# Substitutions in a nanobody against a HigA family antidote protein

The target is a HigA family addiction module antidote protein from a Rhodospirillaceae bacterium.

Target sequence: MPALKPGAHPGQVLDSEFMRPFGLSRAALADAIKVPPSRIGAIVRGERRITAETAMRLSRHLCTTEEFWLRLQAAHDLTKAKAAFGKQVNAQVKPRRTSTREGGPAPEQA

Starting nanobody, numbered sequentially rather than by an antibody scheme: QVQLQESGGGLVQAGGSLRLSCAASGSTSSIAISGWYRQAPGKEREFVAGITRRGTPNYADSVKGRFTISRDNDTVYLQMNSLKPEDTAVYYCAALAVLSSDRGEYKHYWGQGTQVTVSS

The predicted pose of the binder on its target:
């Protein structure tokens, strides 16, 4: 089940797997999904997120689900955040203790 | 799983016409884009034409105006007119399928190819 590297920008997936192999230009895709060509350009270059509204438009034309694009976007965002803030977050926020105890402490109030 | 089967290749004189067909079977609802590639002896496989599920066609510059891609349900066609000796190649049907939306999984599929020979 091959994919681009984990956390790739969804615009990279759109460009390298959907558009380029089948000659689908930015202008043609933009016209097909009724958005400005500059939106497709920015997405492909990794400068713009795929929003839910854009995911709806892409999914209708390309027969994907909306979730396909949104999950790729979320994976990308998380990959970037881990690289930028992972050490800081691990140092500042302790994980909640997993309950494997025999005489357990009281859980904290939610 | 998707299987692609080409047909319609053969020998034709320059200036003639051929129509290629690509029948898809298996999980065909997962196909997002279909297309045709070709490979001449000693050359790399090159894009010829593509068509999205919704019918948006795209063409390589070398075939614009002479070739027309179309689809009818799970069958994709390539009408090739005004054929030239340079069009001689094995023609491959190709498709991109989205296997699982939950994991962002997709796969490219290829047919076995059909020979097109254009005599001068």

All structures and changes in binding described here are predictions, not measurements.

## Round 1: G104->V

Is complex formation with the target favored or disfavored by G104->V?

It is predicted to be favored. In the binder's CDR3, G104 only grazes target F68 and L72. Valine packs against both and against R71, while binder S101 gains a backbone hydrogen bond to R71. The branched side chain probably covers a hydrophobic patch that glycine leaves open. This variant becomes the template, the best design so far, on which further substitutions are made.

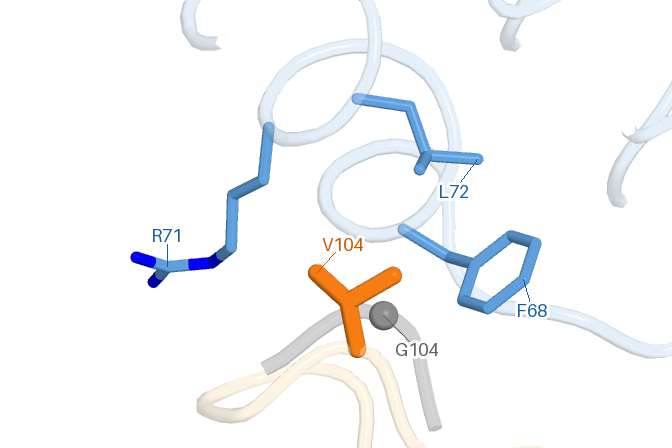
G104->V beside target F68, R71 and L72, with the old side chain in gray, the new one in orange and target residues in blue. These views use one predicted model apiece and draw its polar contacts as dashes; the text goes by what most predictions agree on, which may be fewer bonds.

## Round 2: Y106->F

Does the Y106->F variant bind the target more tightly than the template?

No, predicted binding is essentially unchanged. Either ring at this CDR3 position lies against target V13, E17 and F68, suggesting that the hydroxyl adds little. The template keeps Y106.

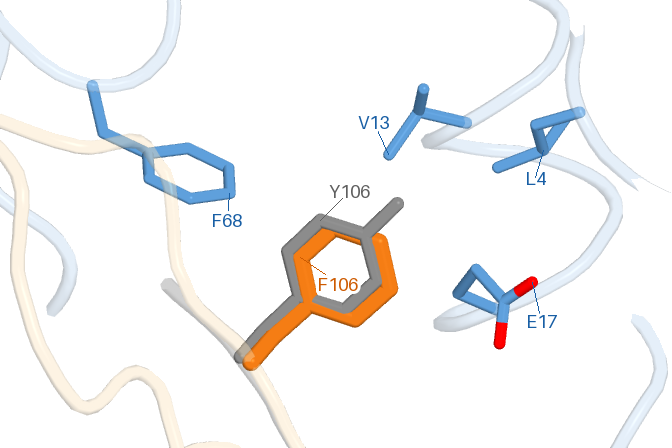
Y106->F with target L4, V13, E17 and F68.

## Round 3: R53->L/S101->N

What's the binding verdict on R53->L/S101->N?

No real change is expected. In CDR2, leucine rests on target C63 as arginine does. In CDR3, N101 keeps serine's contacts with target T65 and F68, adding a hydrogen bond to the T65 backbone but losing the one to R71. The exchange may be roughly even, and neither substitution is kept.

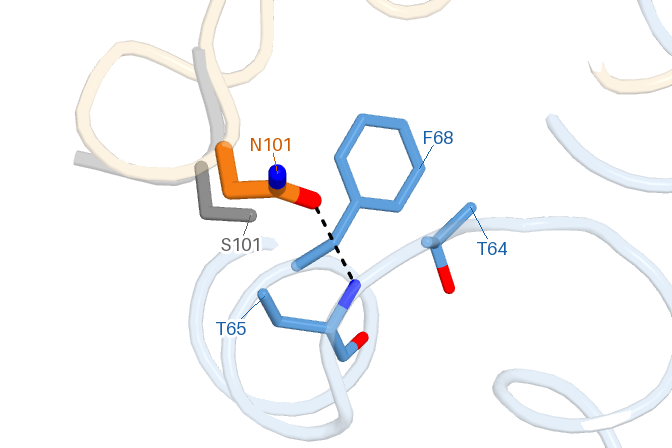
S101->N with target T64, T65 and F68.

## Round 4: T56->N/L96->N

Is the T56->N/L96->N variant a poorer binder than the template?

Yes, it is modelled as poorer. In CDR2, N56 still touches target H61 but lacks threonine's hydrogen bond to it. In CDR3, N96 replaces leucine against target F18 and F22 and hydrogen-bonds to the E17 backbone. Binder A32 takes over I33's contacts with F18 and L62, and binder H108 loses a hydrogen bond to E17.

A polar amide probably suits the aromatic patch less well than leucine, though either substitution could be responsible. The template stands.

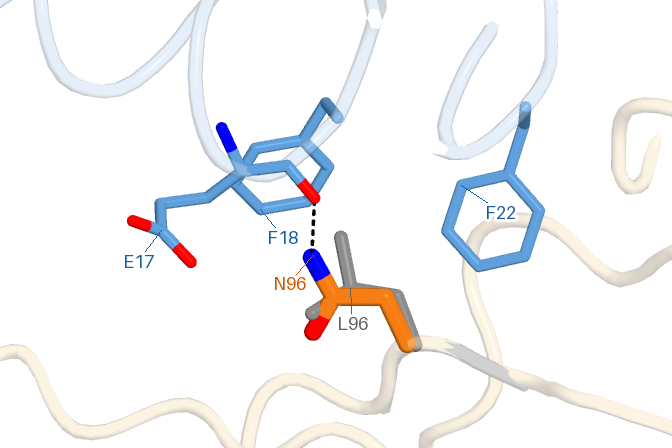
L96->N with target E17, F18 and F22.

## Round 5: V104->A/H108->D

In terms of binding, is V104->A/H108->D an improvement or a regression?

A large regression is predicted. Within CDR3, A104 still meets target F68 and L72 but no longer reaches R71. Binder H108 hydrogen-bonds to target E17 and packs against E17, P21 and F22, whereas aspartate makes no lasting contact. Repulsion from E17 may compound the lost packing, but the two substitutions' effects cannot be separated. Both are dropped.

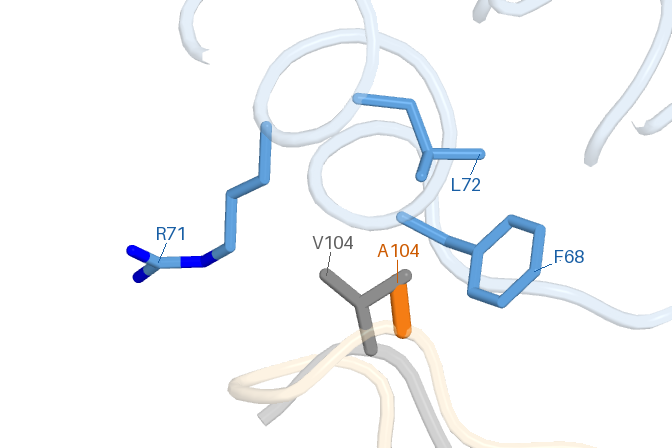
V104->A with target F68, R71 and L72.

## Round 6: R53->S/R54->G

Does R53->S/R54->G give a better, worse or equivalent binder?

A better one, by prediction. In the template's CDR2, R53 lies against target C63, while R54 touches H61 and hydrogen-bonds to the R60 backbone. S53 keeps the C63 contact and hydrogen-bonds to the backbone of target H61, L62 and C63. G54 gives up the R60 bond but forms a backbone-to-backbone one with H61. Binder A32 and T52 also gain packing against target F18 and L62, respectively.

Smaller residues may let the loop settle closer, although neither earns the credit alone. Both enter the template.

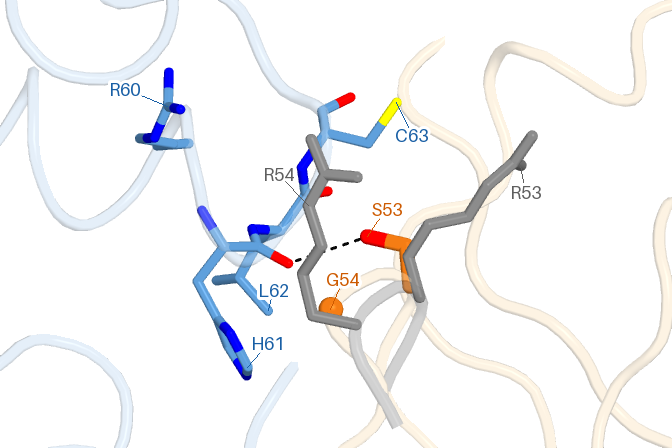
R53->S/R54->G with target R60, H61, L62 and C63.

## Round 7: L96->P

Does L96->P favor or disfavor complex formation?

Formation is computed to be strongly disfavored. In CDR3, L96 sits against target F18 and F22. The proline variant cannot be placed reliably on the target, so its contacts are unknown. Proline restricts the backbone and lacks an amide hydrogen, which may distort the loop. L96 stays.

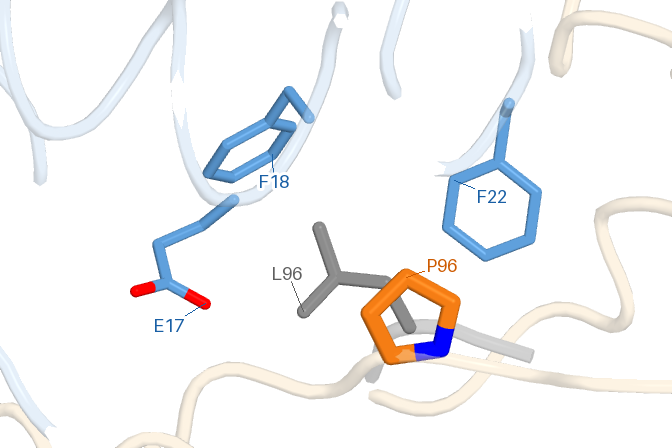
L96->P laid onto the template's pose, with target E17, F18 and F22.

## Round 8: S53->V

Does the S53->V variant hold the target more tightly than the template?

No, modelled binding is about the same. Valine gives up this CDR2 serine's hydrogen bonds to the target backbone and packs against L62 and C63. Either the packing compensates or those bonds contribute little. The template retains S53.

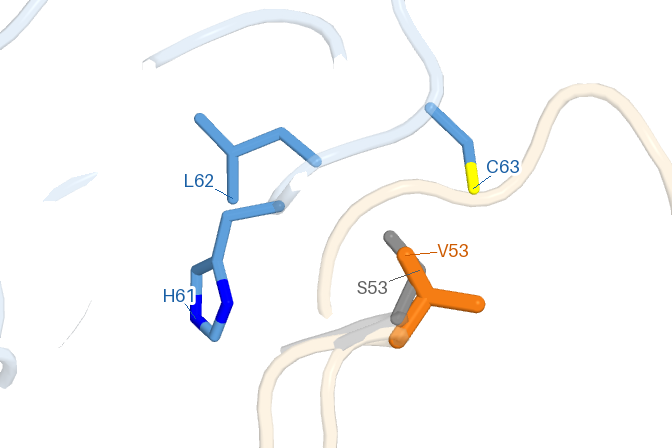
S53->V with target H61, L62 and C63.

## Round 9: I33->K

What's the verdict on I33->K?

Unfavorable: much weaker binding is predicted. In CDR1, I33 nestles against target F18, F22 and L62. Lysine keeps only F22, adding a hydrogen bond to its backbone, and binder S53 loses its bond to the L62 backbone. A charged group is probably costly in this hydrophobic cluster. I33 remains.

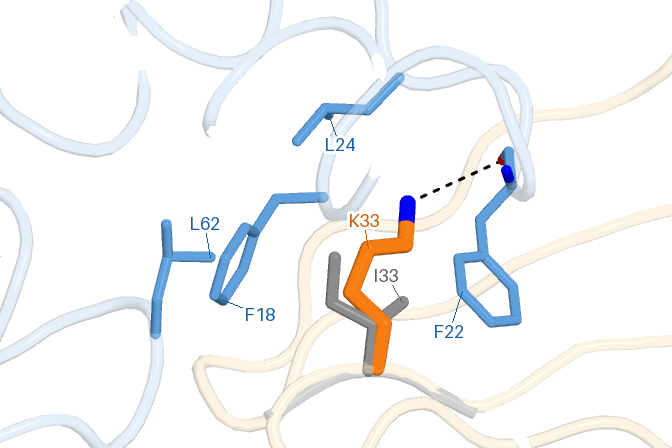
I33->K with target F18, F22, L24 and L62.

## Round 10: S53->R/H108->I

Is the S53->R/H108->I variant a poorer binder than the template?

No, it is expected to be equivalent. In CDR2, R53 lies against target L62 and C63 without serine's hydrogen bonds. In CDR3, I108 keeps target F22 but loses E17 and P21, and binder A32 parts from F18. These losses do not explain the even result, which suggests that neither S53 nor H108 is indispensable. The template is unchanged.

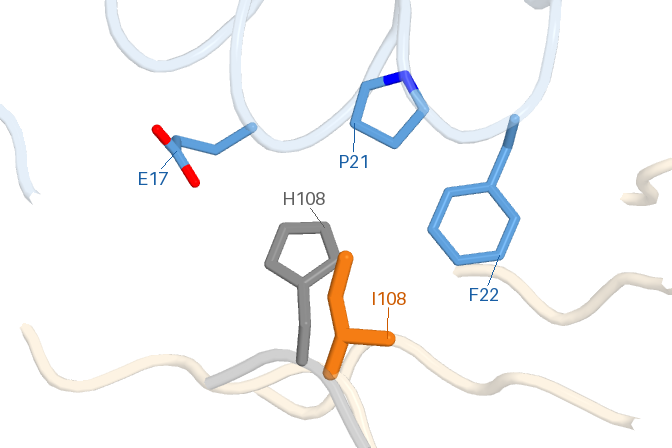
H108->I with target E17, P21 and F22.

## Round 11: G35->P

Is G35->P an improvement or a regression over the template?

It is a large regression in computed binding. In CDR1, G35 brushes target F22, while proline brushes P21 instead. Elsewhere, binder A32 loses target F18, T52 loses L24, and S53 loses its hydrogen bond to the L62 backbone. Such scattered losses suggest that proline shifts the surrounding binding surface. G35 stays.

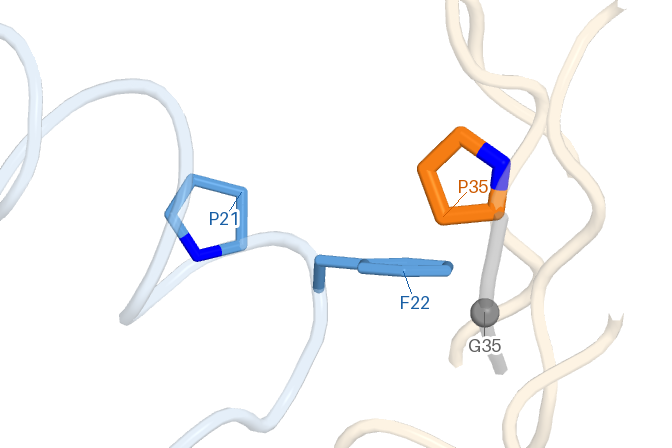
G35->P with target P21 and F22.

## Round 12: D102->Q

How does D102->Q rate: better binder, worse binder or equivalent?

Equivalent, according to the prediction. D102 in CDR3 forms a salt bridge with target R71, which glutamine hardly reaches. Competition from water may leave that charge pair with little net value. The template keeps D102.

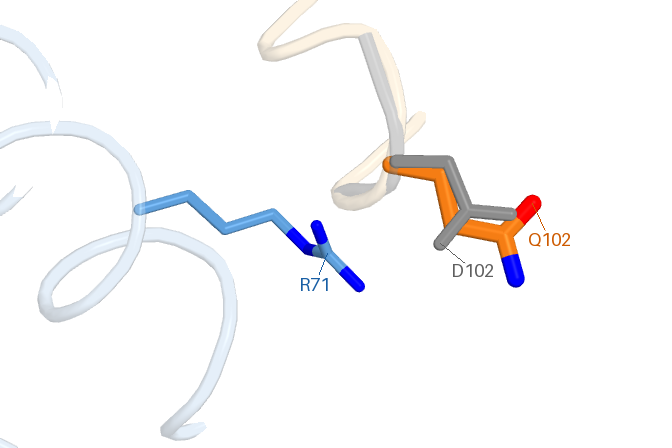
D102->Q with target R71.

## Round 13: D102->E

Is complex formation favored or disfavored by D102->E?

Neither; it is modelled as unaffected. Glutamate preserves the negative charge, but its longer side chain only skims target R71. Again the salt bridge appears dispensable, and the substitution is not adopted.

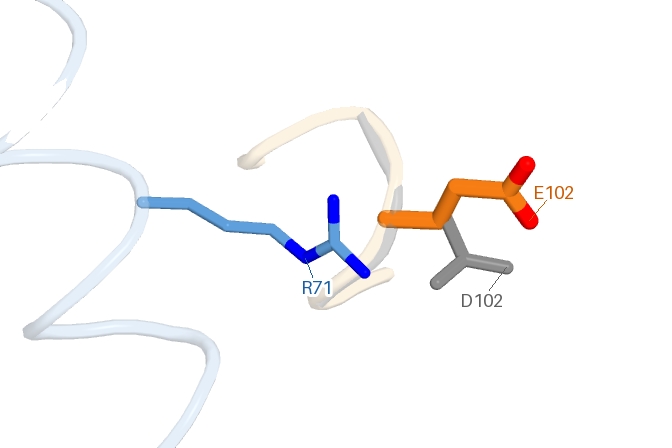
D102->E with target R71.

## Round 14: N58->S

Does the N58->S variant bind more tightly than the template?

Yes, tighter binding is predicted. In CDR2, N58 rests against target G23 and L24. Serine gives up L24 but stays against G23 and hydrogen-bonds to its backbone. The shorter side chain probably places its polar group at a better distance from this target loop. S58 joins the template.

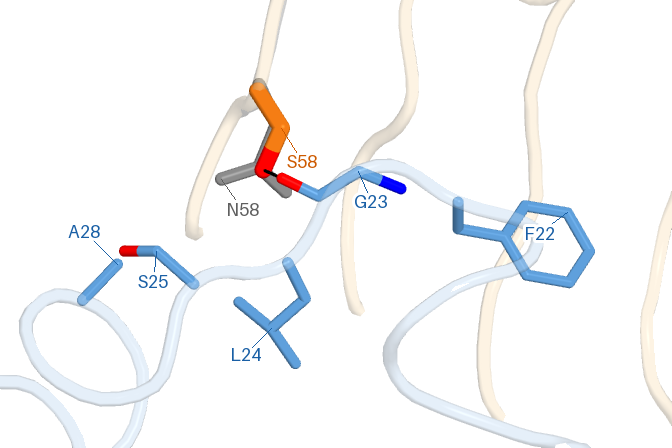
N58->S with target F22, G23, L24, S25 and A28.

## Round 15: S100->N

What's the binding verdict on S100->N?

Indifferent: no real change is computed. S100 in CDR3 has only a glancing contact with target F68, and asparagine has no persistent contact, so there seems little to lose. S100 is retained.

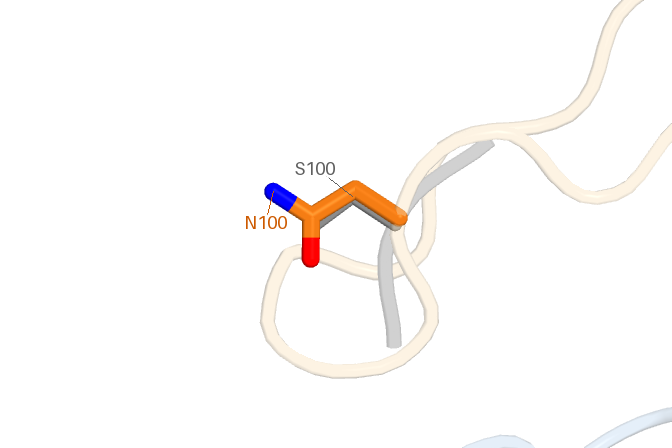
S100->N, with no target residue close enough to be drawn.

## Round 16: S29->G

Does S29->G make a poorer binder than the template?

No, the two are predicted to be on par. Serine and glycine alike scarcely reach target C63, which suggests that this CDR1 position is peripheral. The template keeps S29.

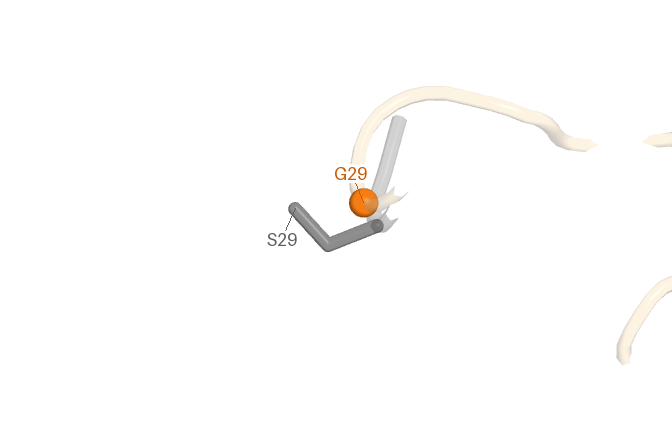
S29->G, with no target residue near enough to show.

## The highest-ranked design

The best variant in the series carries R53->S/R54->G/N58->S/G104->V and is predicted to bind far better than the starting nanobody.

Its sequence: QVQLQESGGGLVQAGGSLRLSCAASGSTSSIAISGWYRQAPGKEREFVAGITSGGTPSYADSVKGRFTISRDNDTVYLQMNSLKPEDTAVYYCAALAVLSSDRVEYKHYWGQGTQVTVSS

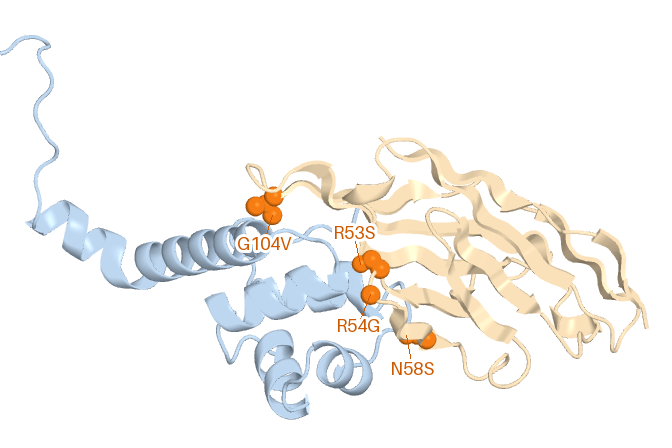
The whole final complex, with the target in pale blue, the binder in pale orange and side chains that differ from the start as orange spheres.

## What this target wants from a binder

The predictions favor nonpolar cover over two target patches. Binder A32, I33, F47 and L96 gather around the patch formed by target F18, F22 and L62. Binder V98, V104 and Y106 meet target F68, with V104 also reaching R71 and L72. Valine outranks glycine at 104, and either tyrosine or phenylalanine serves at 106.

In CDR2, the predictions favor small residues near the target backbone: S58 at target G23, and the S53/G54 pair along H61 to C63. With G54 present, position 53 also accepts larger side chains. Binder T52 and T56 hydrogen-bond to target H61, Y37 to P21, S101 to T65 and H108 to E17, though none of these is tested alone. Positions 29, 100 and 102 tolerate the replacements tried.

The predictions disfavor lysine at 33 and proline at 35 or 96. With less certainty, because the substitutions come in pairs, they also argue against asparagine at 96 among the target's aromatic rings and aspartate at 108 beside target E17.